Substitutions in a nanobody designed against a DUF4031 protein

The target was a DUF4031 domain-containing protein from Actinomycetes.

Target sequence: MACYVDTVRSYPGKGLRYTEFCHLLADTRAELHAMADSLGIPRRYFQDHTWRWHHDLPEHLRVRAVELGAVEVTLHEVGALLRRRRAALAGRGVA

Starting nanobody, numbered sequentially rather than by an antibody scheme: QVQLQESGGGLVQPGGSLRLSCAASGSTSGIALMGWYRQVPGKERELVATIDNGGSPAFADSARGRFTISRGNAKNTVYLQMNNLKPEDTAVYYCWSTFKEDLYRHTWGQGTQVTVSS

In silico complex, binder last:
Amino acid sequence: MACYVDTVRSYPGKGLRYTEFCHLLADTRAELHAMADSLGIPRRYFQDHTWRWHHDLPEHLRVRAVELGAVEVTLHEVGALLRRRRAALAGRGVA
Amino acid sequence: QVQLQESGGGLVQPGGSLRLSCAASGSTSGIALMGWYRQVPGKERELVATIDNGGSPAFADSARGRFTISRGNAKNTVYLQMNNLKPEDTAVYYCWSTFKEDLYRHTWGQGTQVTVSS
């Protein structure tokens, strides 16, 4: 399993909802969904983008993702992953 | 609809130990995770530890190796065992929970003071 979590960022907020999130990413959608299922995250929270698809995790889910084997990554490493996804999409029609 | 009550805080010397307790009441069947955050005045609350209903823990880096988290027999009580305490552990400790229907919502307890000082 190759899932990744980056750094939690904080925003001001009130109420019962979190305002601090990191990204949960994976090499494949299937791996992302399997991790999200293990964390108990409903599918409606999935951020379904063309190449930026991910889940947003508050810190309490981030630490649990790491316990389940997610790899901690920097924002630079996230950028590299997303660039590879984007490049793969652009190259599908050339070969 | 869920109330959380902490206990067990106090004054302890560096190197000492404390055990915090949190009792949940109300609609407790909807709890997905319980755990602990702490707050130094003037700073944001920071995660310490979580535990799921099956007893599986996870820790923030600051707590790993020194703290353990566990459930009581009734599963609506959670304990934080803090060992080898340091002055940097001085904070208000808040019991915290999140919910099966929305892991992005939370409830806080009132807080219990932990002071580590000579």

All structures here were predicted, and every verdict on binding was computed from their interfaces rather than measured.

1. Y104→R. In the starting nanobody, the initial reference, this CDR3 tyrosine lay against target F21, Y45 and P58 and hydrogen-bonded to the backbone of target D56. The mutant was far inferior by the score, and no reliable binding arrangement emerged. A flexible, charged chain was probably a poor substitute for a ring among these largely nonpolar neighbors.

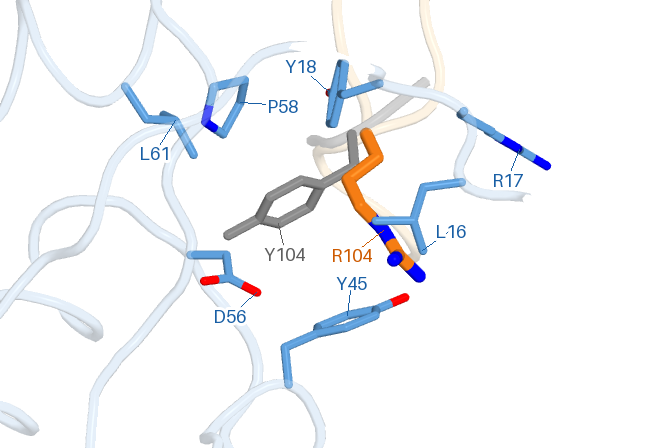
Y104→R near target Y45, D56 and P58, with the old side chain gray, the new one orange and target residues blue. Only one of the repeated predictions is pictured each time, with dashes for its possible hydrogen bonds; the text counts only contacts that most of the models share.

2. R105→P. This CDR3 arginine rested against target R17, bringing two positive charges close together. The substitution was predicted to diminish binding sharply, and the nanobody could not be placed with confidence. Proline removed the like charge, but it also restricts the backbone, which may have distorted the loop.

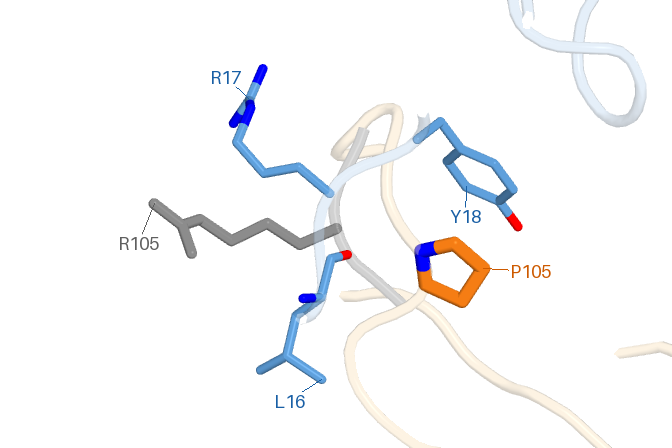
R105→P overlaid on the earlier pose, beside target L16, R17 and Y18.

3. I51→S + D102→G. I51 in CDR2 only grazed target R64, while D102 in CDR3 formed a salt bridge with target R17 and a hydrogen bond with target Y45. The calculation disfavored the pair, and the pose was uncertain. Losing the salt bridge was a plausible cause, although the two substitutions could not be separated.

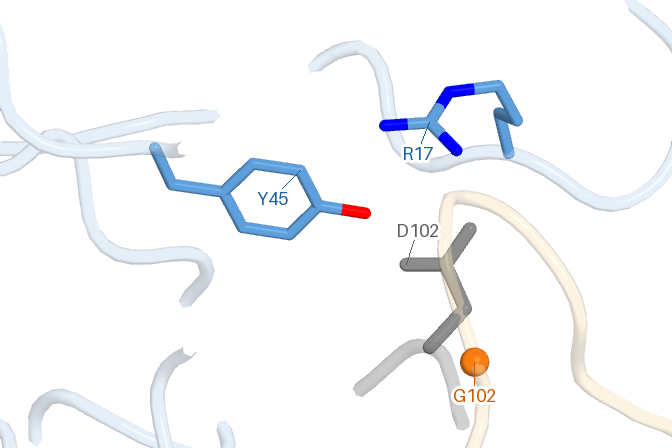
D102→G overlaid on the earlier pose, with target R17 and Y45.

4. F99→L + D102→M. F99 in CDR3 had no consistent contact with the target, whereas D102 engaged target R17 and Y45. This mutant scored as far inferior to the reference, with no dependable pose. Uncharged methionine cannot form a salt bridge, which made position 102 the likelier cause without clearing position 99.

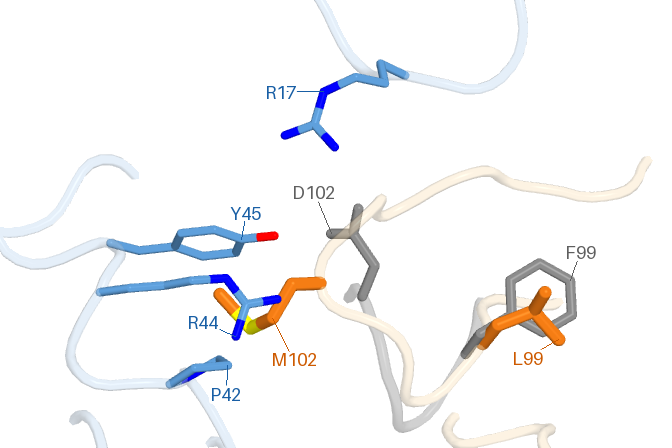
F99→L + D102→M overlaid on the earlier pose, near target R17, R44 and Y45.

5. H106→I. This CDR3 histidine hydrogen-bonded to the backbone of target L16 and lay along target L16, R17 and Y18. The calculation strongly favored the mutant, which became the reference. Isoleucine gave up those contacts and sat against target H60 instead. Binder L47 also gained contact with target H60, binder T50 with target R64, and binder Y104 with target Y18. Binder E44 lost its hydrogen bond to target S10, while binder L103 and Y104 lost contact with target L61 and F21, respectively. A nonpolar side chain may have let the nanobody settle more closely around target H60.

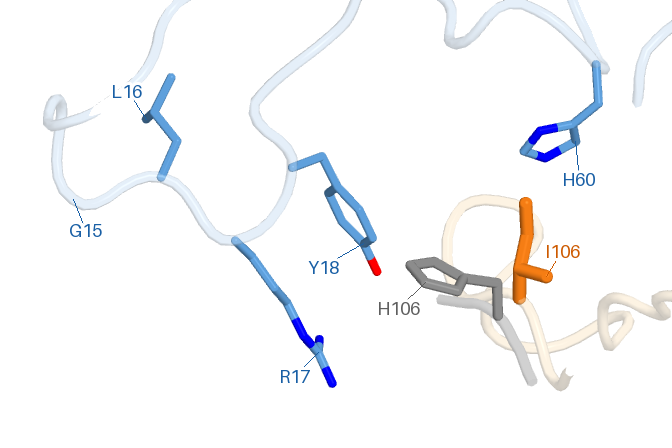
H106→I with target L16, R17, Y18 and H60.

6. T50→V + Y104→R. T50 in CDR2 touched target H60 and R64 and hydrogen-bonded to the latter. Y104 sat among target Y18, Y45, D56, P58 and L61. A large drop in binding was predicted, and no trustworthy pose was found. Valine lacks threonine's hydroxyl, but Y104→R had been very costly alone and could have explained the whole result.

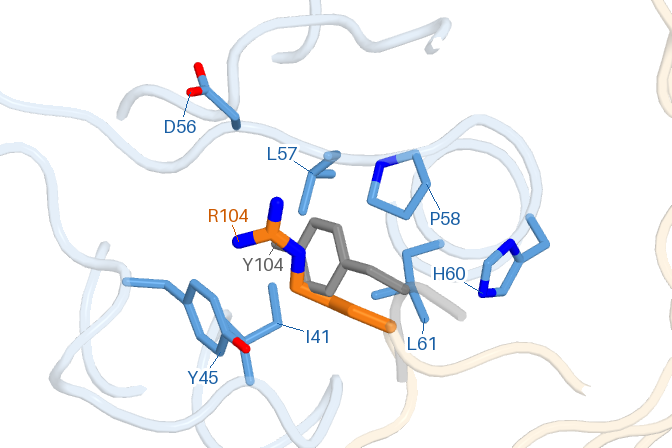
Y104→R among target Y45, D56, P58 and L61.

7. D102→M. In this reference, the aspartate paired with target R17 and hydrogen-bonded to target Y18. The mutant was heavily disfavored by the calculation, and its placement was unresolved. Made alone, this substitution gave more direct evidence that a negative charge facing target R17 mattered.

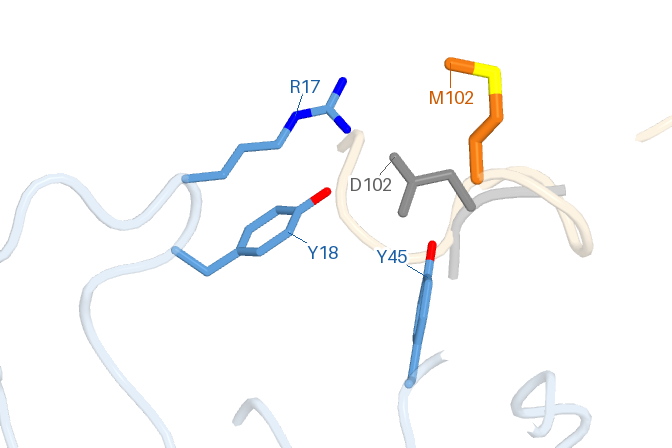
D102→M overlaid on the earlier pose, with target R17, Y18 and Y45.

8. F99→L + I106→L. F99 still lacked a stable target contact, and I106 leaned on target H60. Together the substitutions were predicted to boost binding, and both were carried into the new reference. L99 made no lasting contact either, and L106 kept the same partner. Leucine may have fitted target H60 better, or position 99 may have influenced the loop, but the contacts did not explain the gain or credit either substitution.

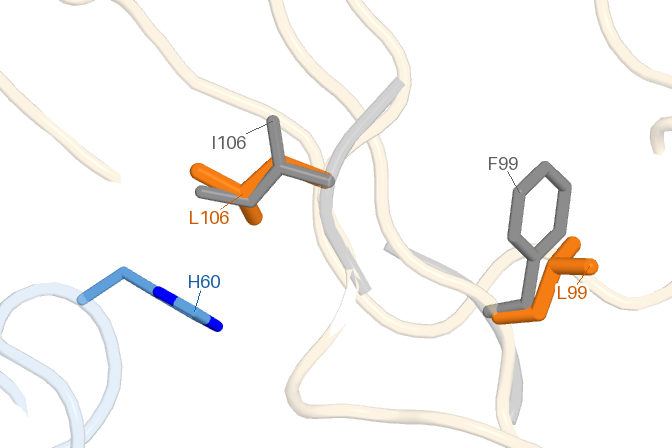
F99→L + I106→L, shown with target H60.

9. Y104→L. The tyrosine was surrounded by target Y18, I41, Y45, D56, P58 and L61, and retained its hydrogen bond to the D56 backbone. By the score, the mutant was much inferior. The nanobody adopted a different pose, with L104 against target H23, R52 and L82 and its backbone hydrogen-bonded to R52. Nonpolar character alone was apparently insufficient, and the original pocket seemed to need tyrosine's broad ring, its hydroxyl or both.

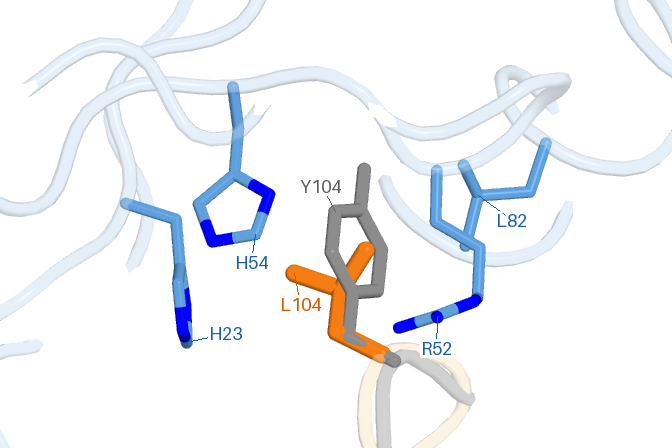
Y104→L with the old binder overlaid on the new pose, near target H23, R52 and L82.

10. S56→L. This CDR2 serine hydrogen-bonded through its backbone to target R64. Predicted binding was essentially unchanged, so the reference stayed. Leucine preserved the bond, as might be expected of a contact that does not use the side chain.

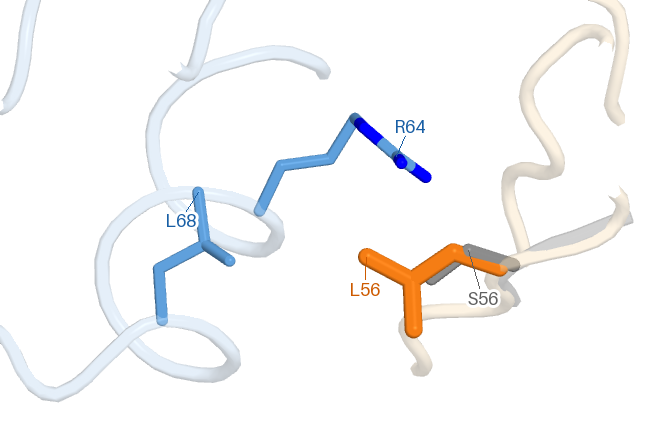
S56→L near target R64 and L68.

11. T50→S + Y104→R. T50 contacted target H60 and R64, and Y104 filled its pocket by target Y45 and P58. The calculation strongly disfavored the combination. The pose shifted, and S50 held no regular contact. R104 still touched target I41 and Y45 and bonded to the D56 backbone, but no longer lay against P58 or L61. Binder Y37 gained contacts with target H60, while binder D52 and S56 lost their hold on target R64. Keeping the D56 bond was thus not enough, though the serine's share of the loss remained unknown.

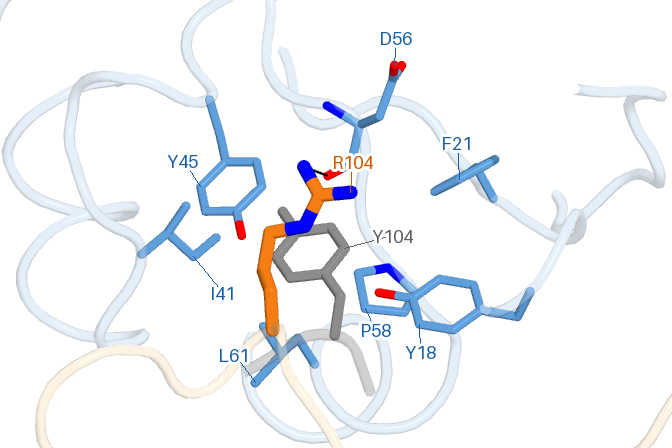
Y104→R among target Y18, I41, Y45 and D56.

12. D102→G + L106→V. D102 supplied the salt bridge to target R17, and L106 rested on target H60. Binding was predicted to diminish greatly, and no convincing pose formed. Every mutant lacking D102 had lost ground, so the missing charge was a likely cause. The shorter valine could not be judged separately.

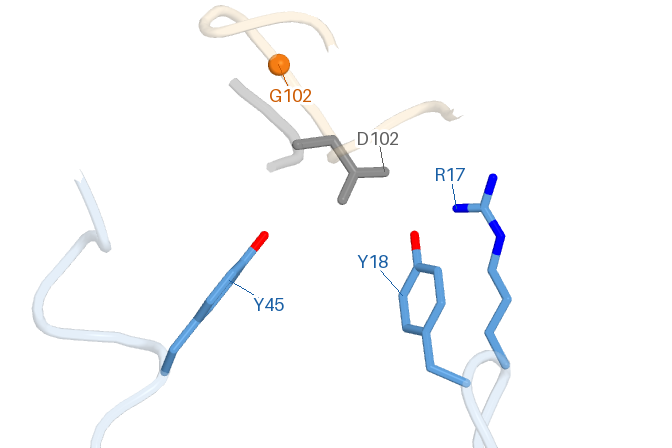
D102→G overlaid on the earlier pose, beside target R17, Y18 and Y45.

13. R105→F. The arginine still lay against the like-charged target R17. This mutant was inferior by the score. Phenylalanine kept that contact without the charge, and binder L103 regained contact with target L61, so the contacts offered no clear reason for the decline.

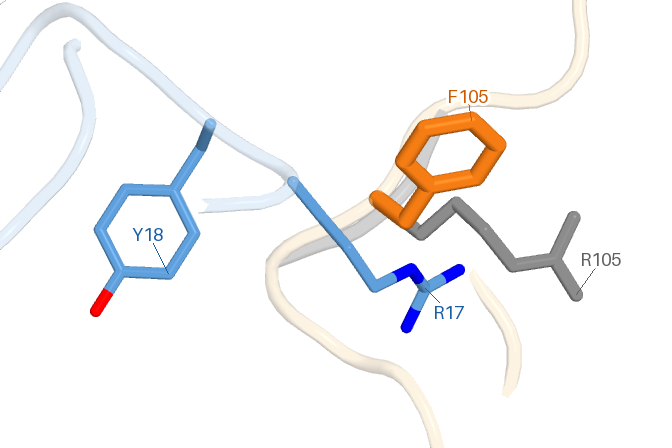
R105→F beside target R17 and Y18.

14. T50→I + D52→Y. Both CDR2 residues touched target R64, T50 with a hydrogen bond and D52 with a salt bridge. The pair was predicted to diminish binding substantially. I50 lay against target H60 and V63, and Y52 still touched target R64, but both polar links were gone. Binder L33 and A58 also lost contact with that arginine, although binder Y37 gained a hydrogen bond to target E59. Target R64 probably needed polar partners, but neither substitution was tested alone.

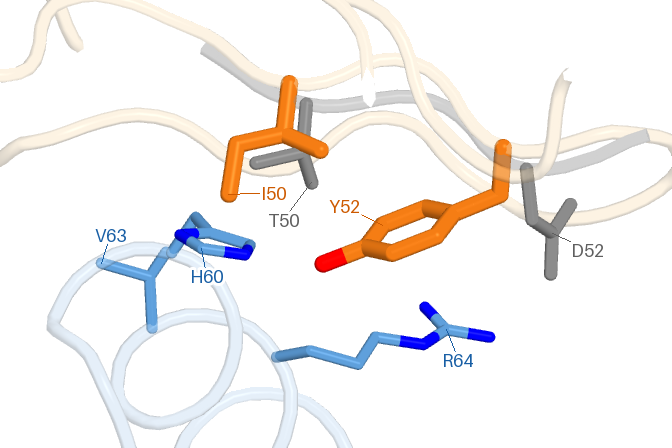
T50→I + D52→Y with target H60, V63 and R64.

15. L33→I. This CDR1 leucine sat against target R64. The calculation had no real preference, and the reference was kept. Isoleucine made the same contact, suggesting that either shape served. Binder E44 was no longer close to the like-charged target E20, with no evident benefit.

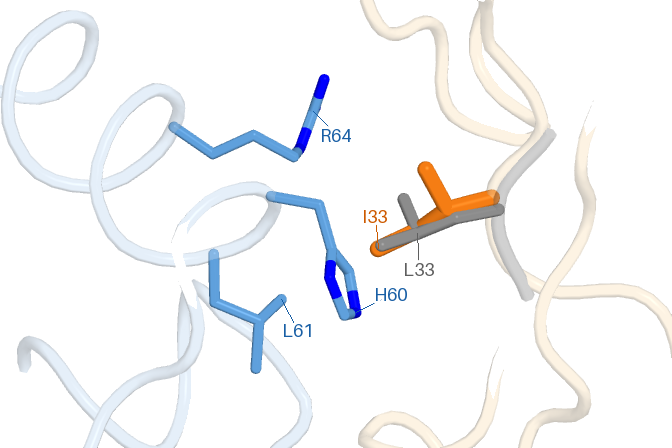
L33→I near target H60, L61 and R64.

16. L33→I + R105→G. L33 contacted target R64, and R105 contacted target R17. The mutant was about level with the reference by the score and was not adopted. I33 kept its contact, while G105 merely brushed target R17 and Y18. Since L33→I alone had been neutral, the arginine side chain appeared dispensable, its close contact perhaps offsetting its charge repulsion.

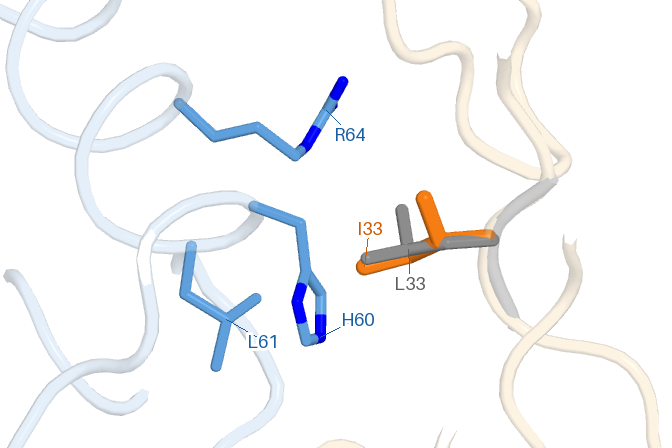
L33→I with target H60, L61 and R64.

17. I51→L. The isoleucine made only glancing contact with target R64. No appreciable change in binding was predicted, and the reference stood. Leucine was equally peripheral, consistent with a conservative swap at the edge of the interface.

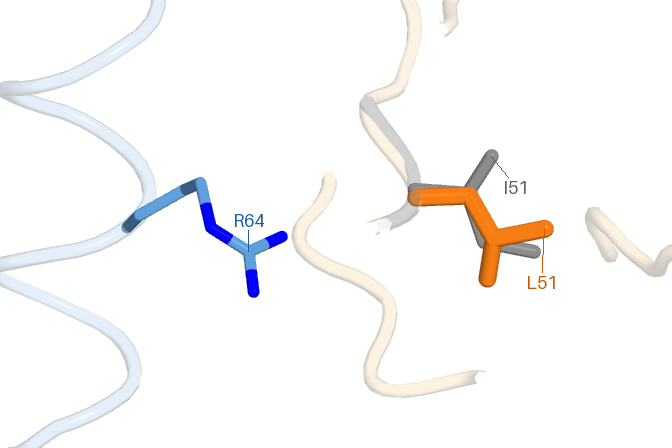
I51→L beside target R64.

The best design was mutant 8, which differed from the start by F99→L + H106→L. It was far superior to the starting nanobody by the score, although its predicted interface was only moderately confident.

Its sequence: QVQLQESGGGLVQPGGSLRLSCAASGSTSGIALMGWYRQVPGKERELVATIDNGGSPAFADSARGRFTISRGNAKNTVYLQMNNLKPEDTAVYYCWSTLKEDLYRLTWGQGTQVTVSS

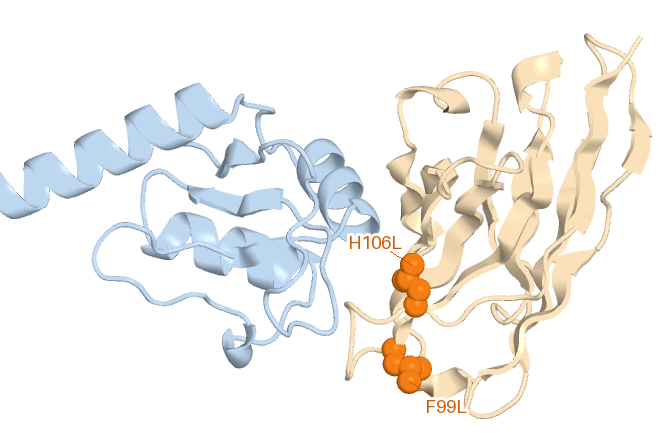
The whole final complex, with the target pale blue, the binder pale orange and side chains that differ from the start as orange spheres.

For this target, the predictions favored an interface led by CDR3: tyrosine at binder position 104 in the pocket around target Y45 and P58, aspartate at 102 facing target R17, and leucine or isoleucine at 106 against target H60. They also favored keeping the polar pair T50 and D52 around target R64. Binder L47, A58, W96 and L103 added nonpolar contacts, and the binder's own R64 paired with target E67, but these positions were never varied. Positions 33, 51 and 56 tolerated the aliphatic replacements tried, and 105 appeared to tolerate glycine. The predictions argued against arginine or leucine at 104, removing the charge at 102, proline or phenylalanine at 105, and replacing both polar partners of target R64 with bulkier, uncharged side chains.